# Shaping a nanobody against a bacterial DUF1579 protein

Our target is a bacterial DUF1579 domain-containing protein: MSTHARFGFRAAVCFLVLGGLMPSWAQSAPCDQPEARQFDFWAGKWDVYEKGEQVGFNHISIIQGGCTLLEEYHGVKGPFEGKSFNYYDPSDTSWHQVWVDNSGTRLHLVGGFDGERMVMSGSRLSKGAAVIDRIAWTPHPDGTVRQVWDYSRDEGKTFTIVFDGLYRPHPDGSD

And here is the starting nanobody: QVQLVESGGGLVQPGRSLRLSCAASGYTFIFLSFAWYRQAPGKQRELVASINLNGIENYADSVKGRFTISRDNGKNTVYLQMNSLKPEDTAVYYCNVMWFDYWGQGTQVTVSS

The two are predicted to dock like this:
């Protein structure tokens, strides 16, 4: 009886450890852990809607060999634009987003995938008052993504929705 | 539906003051990031003042020291206090929720002697 035999190896792998070294195929490439794929549902070109009205465009691309999701957001008619880097960090077992935009806003969110949705949160100051932002991304079977952003001014006791939006796949731009 | 309605514009003499208001409906706390823009005839729309999520205020050089952006979360309203008005401030003024590209219809400000 050995729990190690059931977890450690397929039968063929046991013979590859002759000489005291693990086989090279047992080593992983950076960012290939399953958790690093948990946000891939957000990759794509999107038309972003709230309450039936388009509010922006968002392009999320997987870059750096799968280590990073790059978000590039812009408004429909106005000059607003922002970007974020999104990545899984195995050292703290969390997902991170760093957002910057042309109003000078900086956000850092931390969280993870709960089996149904990605949820991240972070604290910021606004005119000296503490605010907690929380954002949840939910993939839908029809290929859309729902994004809900709420915030708390009472240390997480209550939250108020700021944005409840739907990402629809952008029609092929060449059409 | 989100609606932004500007008010408080008008015709005033140089050196006088106006206070613009932007009342919002259909949103709670939509003023996390907010801007005032203006557009004079034949010119591009330009940023006048903004406040971002971190509470940092920004002002165009032409209005620094004369204009002040503020908000009243209890009334779901943001303001632009415009002091020492000049003929060059003549424009249609728009409020804007920056992140979600929501705009009001505008209010005219005319500064003329």
């Amino acid at each position: 009886m050995s729990t190690h035999a059931r977890f450690g190896f397929r039968a063929a792998v046991c013979f590859l450890v002759l000489g005291g070294l693990m086989p090279s195929w047992a080593q992983s490439a950076p960012c290939d852990q399953p958790e690093a794929r948990q946000f891939d549902f957000w990759a794509g070109k999107w038309d972003v809607y709230e309450k039936g009205e388009q509010v922006g465009f968002n392009h999320i691309s997987i870059i750096q060999g799968g280590c990073t999701l790059l978000e590039e957001y812009h408004g429909v008619k106005g000059p607003f634009e922002g970007k974020s880097f999104n990545y899984y960090d195995p050292s703290d077992t969390s997902w991170h987003q760093v957002w910057v935009d042309n109003s000078g806003t900086r956000l850092h969110l931390v969280g993870g995938f709960d089996g149904e949705r990605m949820v991240m949160s972070g604290s910021r100051l606004s005119k000296g008052a503490a605010v907690i932002d929380r954002i949840a991304w939910t993939p839908h079977p029809d290929g859309t993504v729902r994004q809900v952003w709420d915030y708390s001014r009472d240390e997480g006791k209550t939250f108020t929705i700021v944005f409840d939006g739907l990402y629809r796949p952008h029609p092929d731009g060449s059409d | 539906q989100v609606q932004l309605v500007e008010s408080g514009g008008g015709l005033v003499q140089p050196g006088r003051s106006l206070r613009l208001s932007c009342a919002a409906s259909g949103y709670t706390f939509i003023f996390l990031s907010f801007a005032w823009y203006r557009q004079a005839p034949g010119k591009q729309r330009e940023l006048v003042a903004s406040i971002n999520l971190n509470g940092i205020e920004n002002y165009a050089d032409s209005v620094k020291g004369r204009f002040t952006i503020s908000r009243d979360n209890g009334k779901n309203t943001v303001y632009l206090q415009m002091n020492s008005l000049k003929p060059e401030d003549t424009a249609v003024y728009y409020c804007n929720v920056m992140w979600f590209d929501y705009w009001g219809q505008g209010t005219q400000v005319t500064v003329s002697s």

Residues are numbered sequentially along each chain, without an antibody scheme. Every structure and outcome here comes from computation, and nothing has been measured at the bench.

The site is a set of target strands bordered by loops. At the start, the binder's CDR1 lies along target Glu50, Thr160 and Val162, while CDR2 meets Thr105, Leu107 and Arg124. CDR3 covers Phe80, Trp149 and Phe163 and reaches the loop around Lys77. Each variant is compared with the parent sequence, meaning the best design so far.

## CDR1 and CDR2 around target Arg124

We begin by swapping binder Thr28 to Asp and Asn54 to Leu, and the variant comes out ahead in the prediction. Thr28 rested on target Thr160, whereas Asp hydrogen-bonds to Tyr151 and pairs its negative charge with Arg153. Leu54 gives up a hydrogen bond to the target's Arg106 backbone and lies against Arg124, whose long side chain offers nonpolar surface. Either swap could be responsible, and both enter the parent sequence.

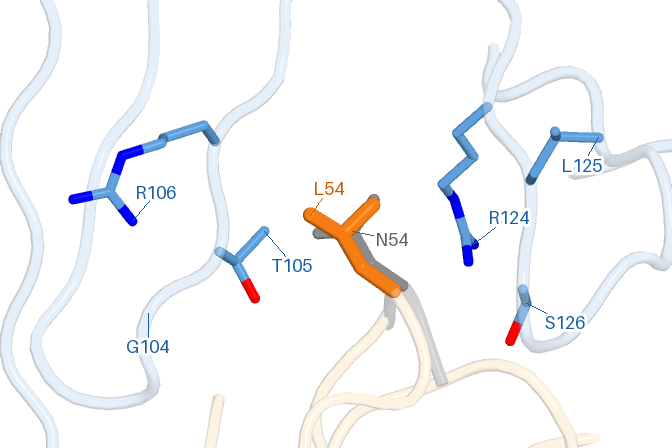
Binder Asn54 to Leu near target Arg106 and Arg124, with the old side chain gray, the new one orange and target residues blue. Dashes in these pictures mark polar contacts in a single prediction; the discussion ignores those that don't recur across predictions.

Next come binder Phe31 to Tyr, Leu32 to Ala and Leu53 to Tyr, which land far behind in the prediction. The variant has no reliable placement, so we can read only the old contacts. Phe31 lay against target Val131 and Tyr151, Leu32 against Trp149 and Val162, and Leu53 among Thr105, Arg124 and Trp149. The tyrosines may crowd these spots while alanine leaves a gap.

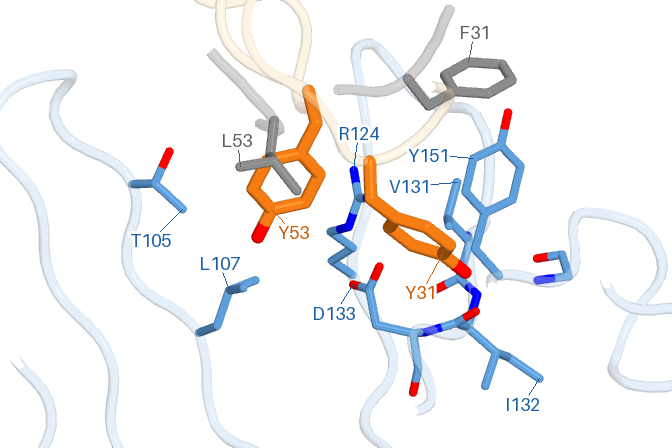
Binder Phe31 to Tyr and Leu53 to Tyr, overlaid on the parent's pose near target Thr105, Arg124 and Tyr151.

Swapping binder Asp28 to Thr, Phe31 to Gly and Phe100 to Leu also puts the prediction far behind. Thr28 returns to target Thr160, abandoning Tyr151 and Arg153. Gly31 only grazes a surface the ring covered, and Leu100 keeps target Phe163 but loses Trp149. These losses plausibly add up.

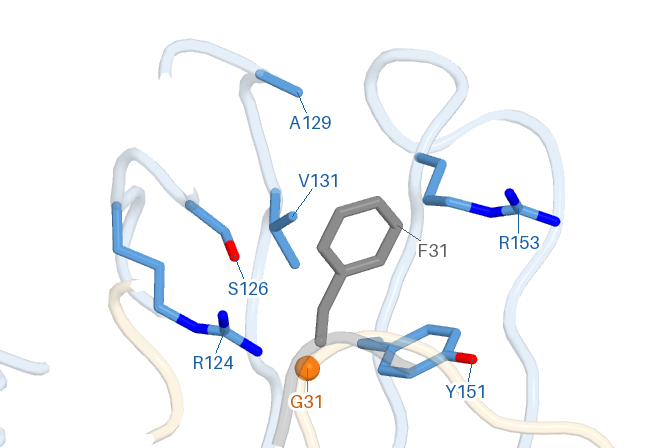
Binder Phe31 to Gly beside target Arg124, Val131, Tyr151 and Arg153.

## CDR3 and the target's Lys77 loop

With binder Leu54 to Gln and Asp101 to Gly, the variant comes out behind in the prediction. Gln54 trades packing on target Arg124 for a hydrogen bond to the Arg106 backbone, much like the original asparagine. Asp101 bonded to the target backbone from Val76 to Gly78, and glycine has no side chain to do that job.

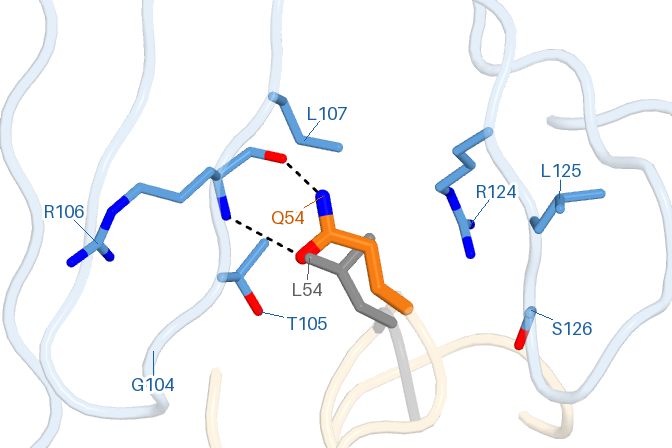
Binder Leu54 to Gln near target Arg106 and Arg124.

Binder Trp99 to Met, together with Asp101 to Ser, moves ahead in the prediction. Flexible Met99 keeps the backbone hydrogen bond to target Tyr73 and still nestles against the target's Phe80, Trp99 and Trp149. Ser101 holds the Val76 and Lys77 backbone, suggesting that a hydroxyl can serve without a charge. Elsewhere, binder Leu53 regains contact with target Leu107, and binder Trp103 bonds to the Lys77 backbone. We carry both swaps forward.

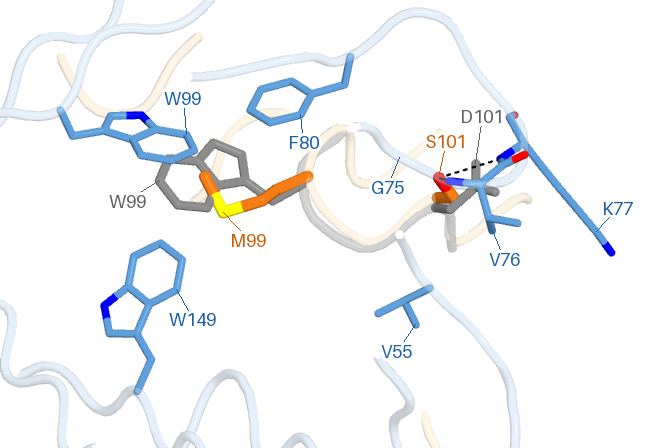
Binder Trp99 to Met and Asp101 to Ser near target Val76, Lys77, Phe80 and Trp149.

Now take binder Asp28 to Thr, Phe100 to Tyr and Ser101 to Glu: the prediction falls far behind, with no dependable pose. Threonine cannot replace the salt bridge to target Arg153. Tyrosine brings a hydroxyl to a spot lined by target Val55, Trp149 and Phe163, and glutamate may be too long for serine's backbone bonds. Any of these could matter.

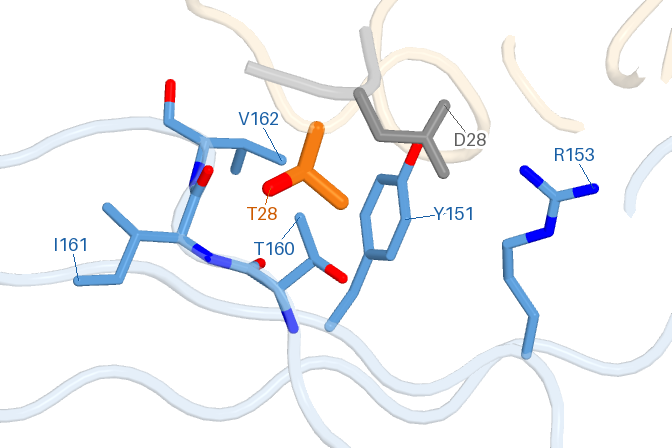
Binder Asp28 to Thr, overlaid on the parent's pose near target Tyr151, Arg153 and Thr160.

## The strands around target Tyr151 and Thr105

Binder Ile30 to Ser and Phe31 to Ile come out about level in the prediction. Ser30 turns a glancing contact with target Arg153 into a hydrogen bond. Ile31 keeps the backbone bond to target Arg124 and packs against Tyr151 and Val162, but covers less than the ring did. Gain and loss may cancel, and the parent sequence stays.

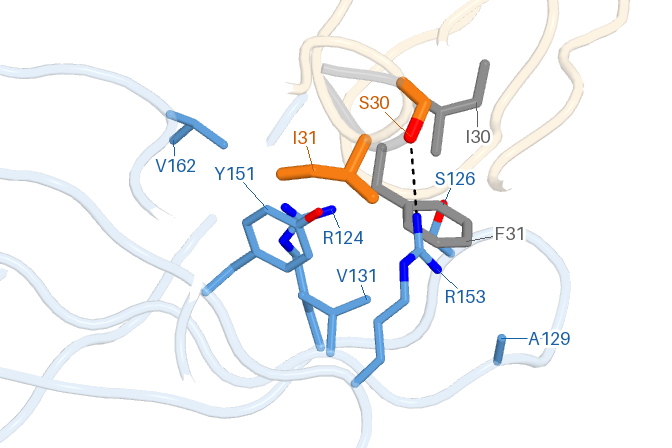
Binder Ile30 to Ser and Phe31 to Ile near target Arg124, Tyr151 and Arg153.

The pairing of binder Phe29 to Leu and Leu53 to Tyr trails far behind in the prediction. Leu29 lets go of target Val162. Tyr53 loses target Leu107 and Trp149, along with backbone bonds to Thr105 and Arg124. Both variants containing Tyr53 fare badly, which suggests that the ring fits poorly, though it never appears alone.

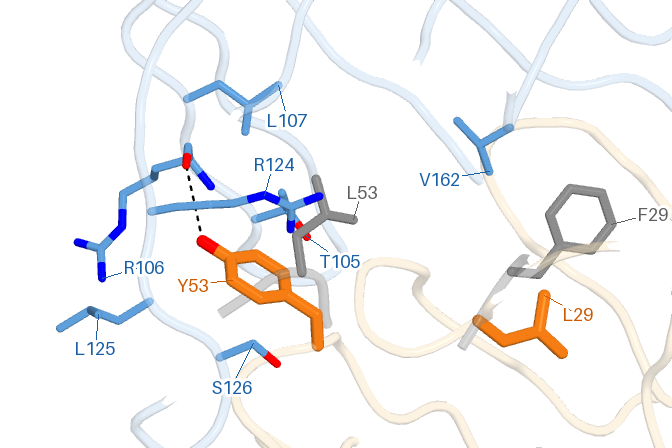
Binder Phe29 to Leu and Leu53 to Tyr near target Thr105, Leu107, Arg124 and Val162.

When we swap binder Phe31 to Val, Leu53 to Met and Gly55 to Asp, the variant comes out ahead in the prediction. Val31 retains the backbone bond to target Arg124 and packing on Tyr151, so a ring seems dispensable there. Unbranched Met53 preserves leucine's packing partners. Where Gly55 hardly reached the target, Asp hydrogen-bonds to Ser126 and the Lys127 backbone. That is a plausible source of the gain, but the swaps join the parent sequence together.

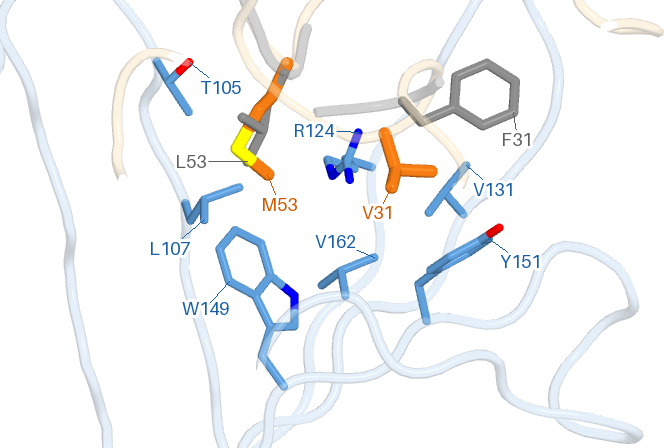
Binder Phe31 to Val and Leu53 to Met near target Thr105, Leu107, Arg124 and Tyr151.

## Polar contacts along the rim

Binder Tyr27 to Lys, Asn52 to Asp and Leu54 to Val finish far behind in the prediction. Lys27 forms a salt bridge with target Glu50 but sheds tyrosine's packing. Asn52 hydrogen-bonded to the target backbone at Ser103 and Gly104, and Asp loses those bonds, perhaps because it lacks the amide donor. Val54 slips from target Arg124 to Ser126. A new charge pair evidently cannot offset all this.

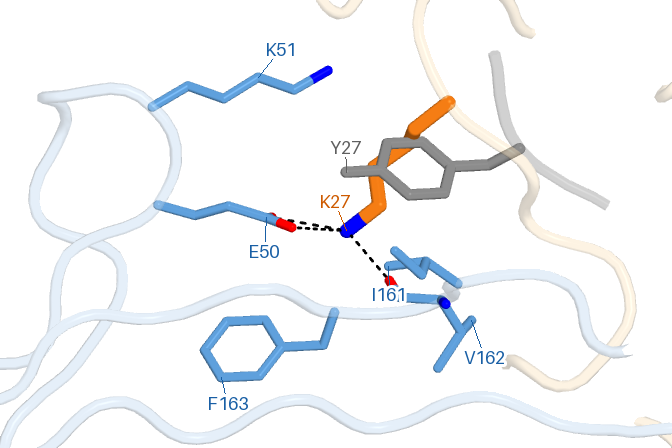
Binder Tyr27 to Lys beside target Glu50, Ile161 and Val162.

Swapping binder Ser33 to Leu and Asp55 to Pro leaves the variant far behind in the prediction, with its placement uncertain. Ser33 bonded to target Ser103 and Thr105, and Asp55 to Ser126 and Lys127. Neither new side chain can hydrogen-bond, and proline may also strain the CDR2 turn.

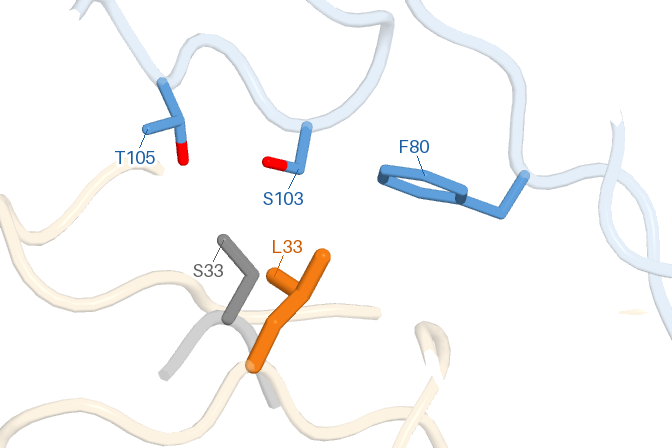
Binder Ser33 to Leu near target Phe80, Ser103 and Thr105.

Binder Ile30 to Ser, Phe34 to Met and Glu57 to Ile pull ahead in the prediction, and all are kept. Ser30 again bonds to target Arg153, while binder Tyr27 loses its bond to Glu50. Positions 34 and 57 have no lasting target contact before or after. Since Ser30 also appeared in a level variant, the contacts do not fully explain this gain.

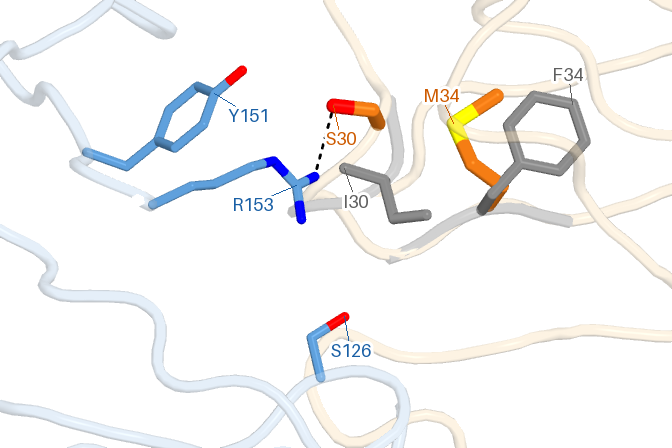
Binder Ile30 to Ser and Phe34 to Met, shown with target Ser126, Tyr151 and Arg153.

## The surface around target Trp149 and Ser103

For binder Val31 to Leu, Met53 to Leu and Met99 to His, the prediction drops behind. Leu31 packs more widely but forfeits the backbone bond to target Arg124, and Leu53 loses the one to Thr105. His99 no longer packs on the target's Tyr73 and Trp99, so this aromatic patch may prefer a less polar partner. Binder Ser33 loses its hydrogen bonds too.

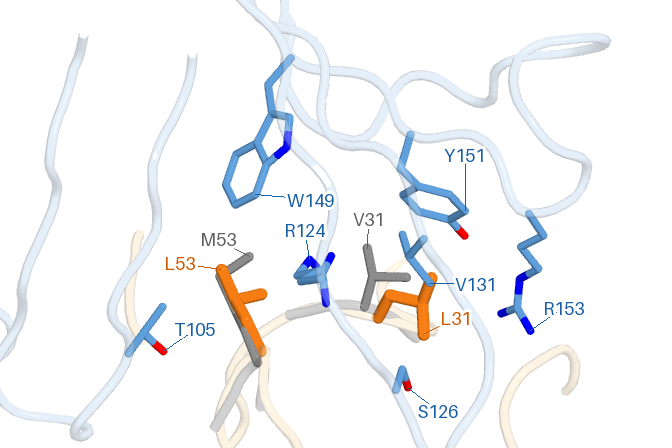
Binder Val31 to Leu and Met53 to Leu near target Thr105, Arg124, Trp149 and Tyr151.

Then binder Ser30 to Met, Asn52 to Tyr and Asp55 to Leu come out far behind in the prediction, without a trustworthy pose. The old residues bonded to target Arg153, the Ser103–Gly104 backbone and Ser126, respectively. Bulkier, greasier replacements probably cannot reproduce that network.

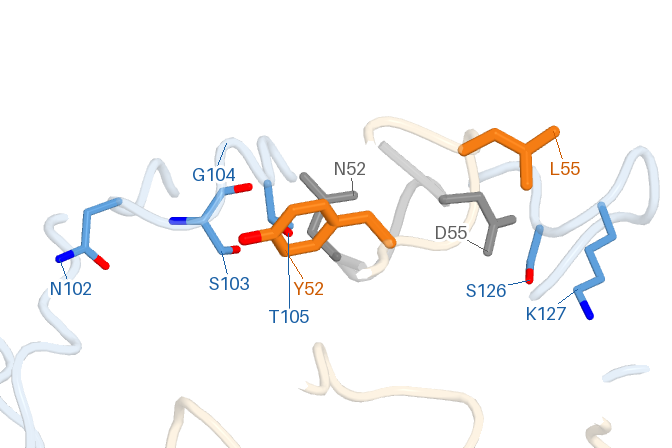
Binder Asn52 to Tyr and Asp55 to Leu, overlaid on the parent's pose near target Ser103, Gly104, Ser126 and Lys127.

Binder Leu32 to Val, Phe100 to Gln and Ser101 to His end up behind in the prediction. Shorter Val32 loses target Val162, and polar Gln100 keeps only Phe163, leaving Val55 and Trp149. His101 bonds to the target's Gly75 backbone in place of Val76 and Lys77. It gains some packing, apparently too little to compensate.

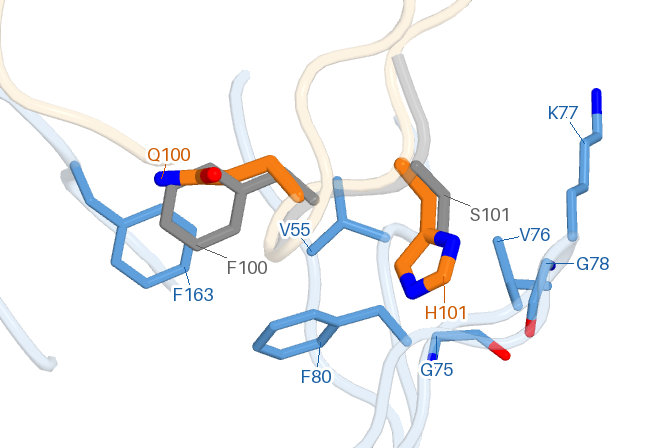
Binder Phe100 to Gln and Ser101 to His near target Val55, Gly75, Lys77 and Phe163.

## What the target asks for

The best design is the variant that introduced Ser30, Met34 and Ile57. It comes out far ahead of the start in the prediction, with a confidently modelled interface: QVQLVESGGGLVQPGRSLRLSCAASGYDFSVLSMAWYRQAPGKQRELVASINMLDIINYADSVKGRFTISRDNGKNTVYLQMNSLKPEDTAVYYCNVMMFSYWGQGTQVTVSS

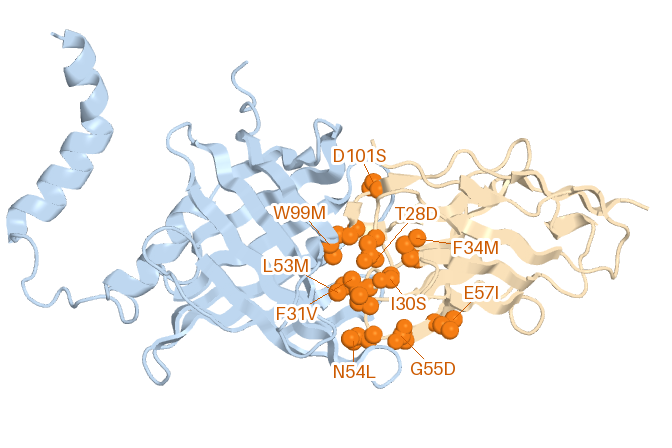
The final complex, with the target pale blue, the binder pale orange and side chains that differ from the start as orange spheres.

Because the swaps came in groups, each preference is an inference. The predictions favor a nonpolar centre, with binder Leu32, Met53, Met99 and Phe100 gathered around target Trp149 and Leu54 against Arg124. At binder position 31, valine suffices to pack on Tyr151 while its backbone bonds to Arg124.

Around that centre, they favor compact polar side chains on the binder: Asp28 and Ser30 by target Tyr151 and Arg153, Ser33 and Asn52 by Ser103, Asp55 by Ser126, and Ser101 on the Lys77 loop.

They argue against tyrosine at binder position 53, shrinking Leu32, replacing Phe100, and putting glycine at 31 or 101. They also discourage trading the rim's small hydrogen-bonding residues for bulky or nonpolar ones.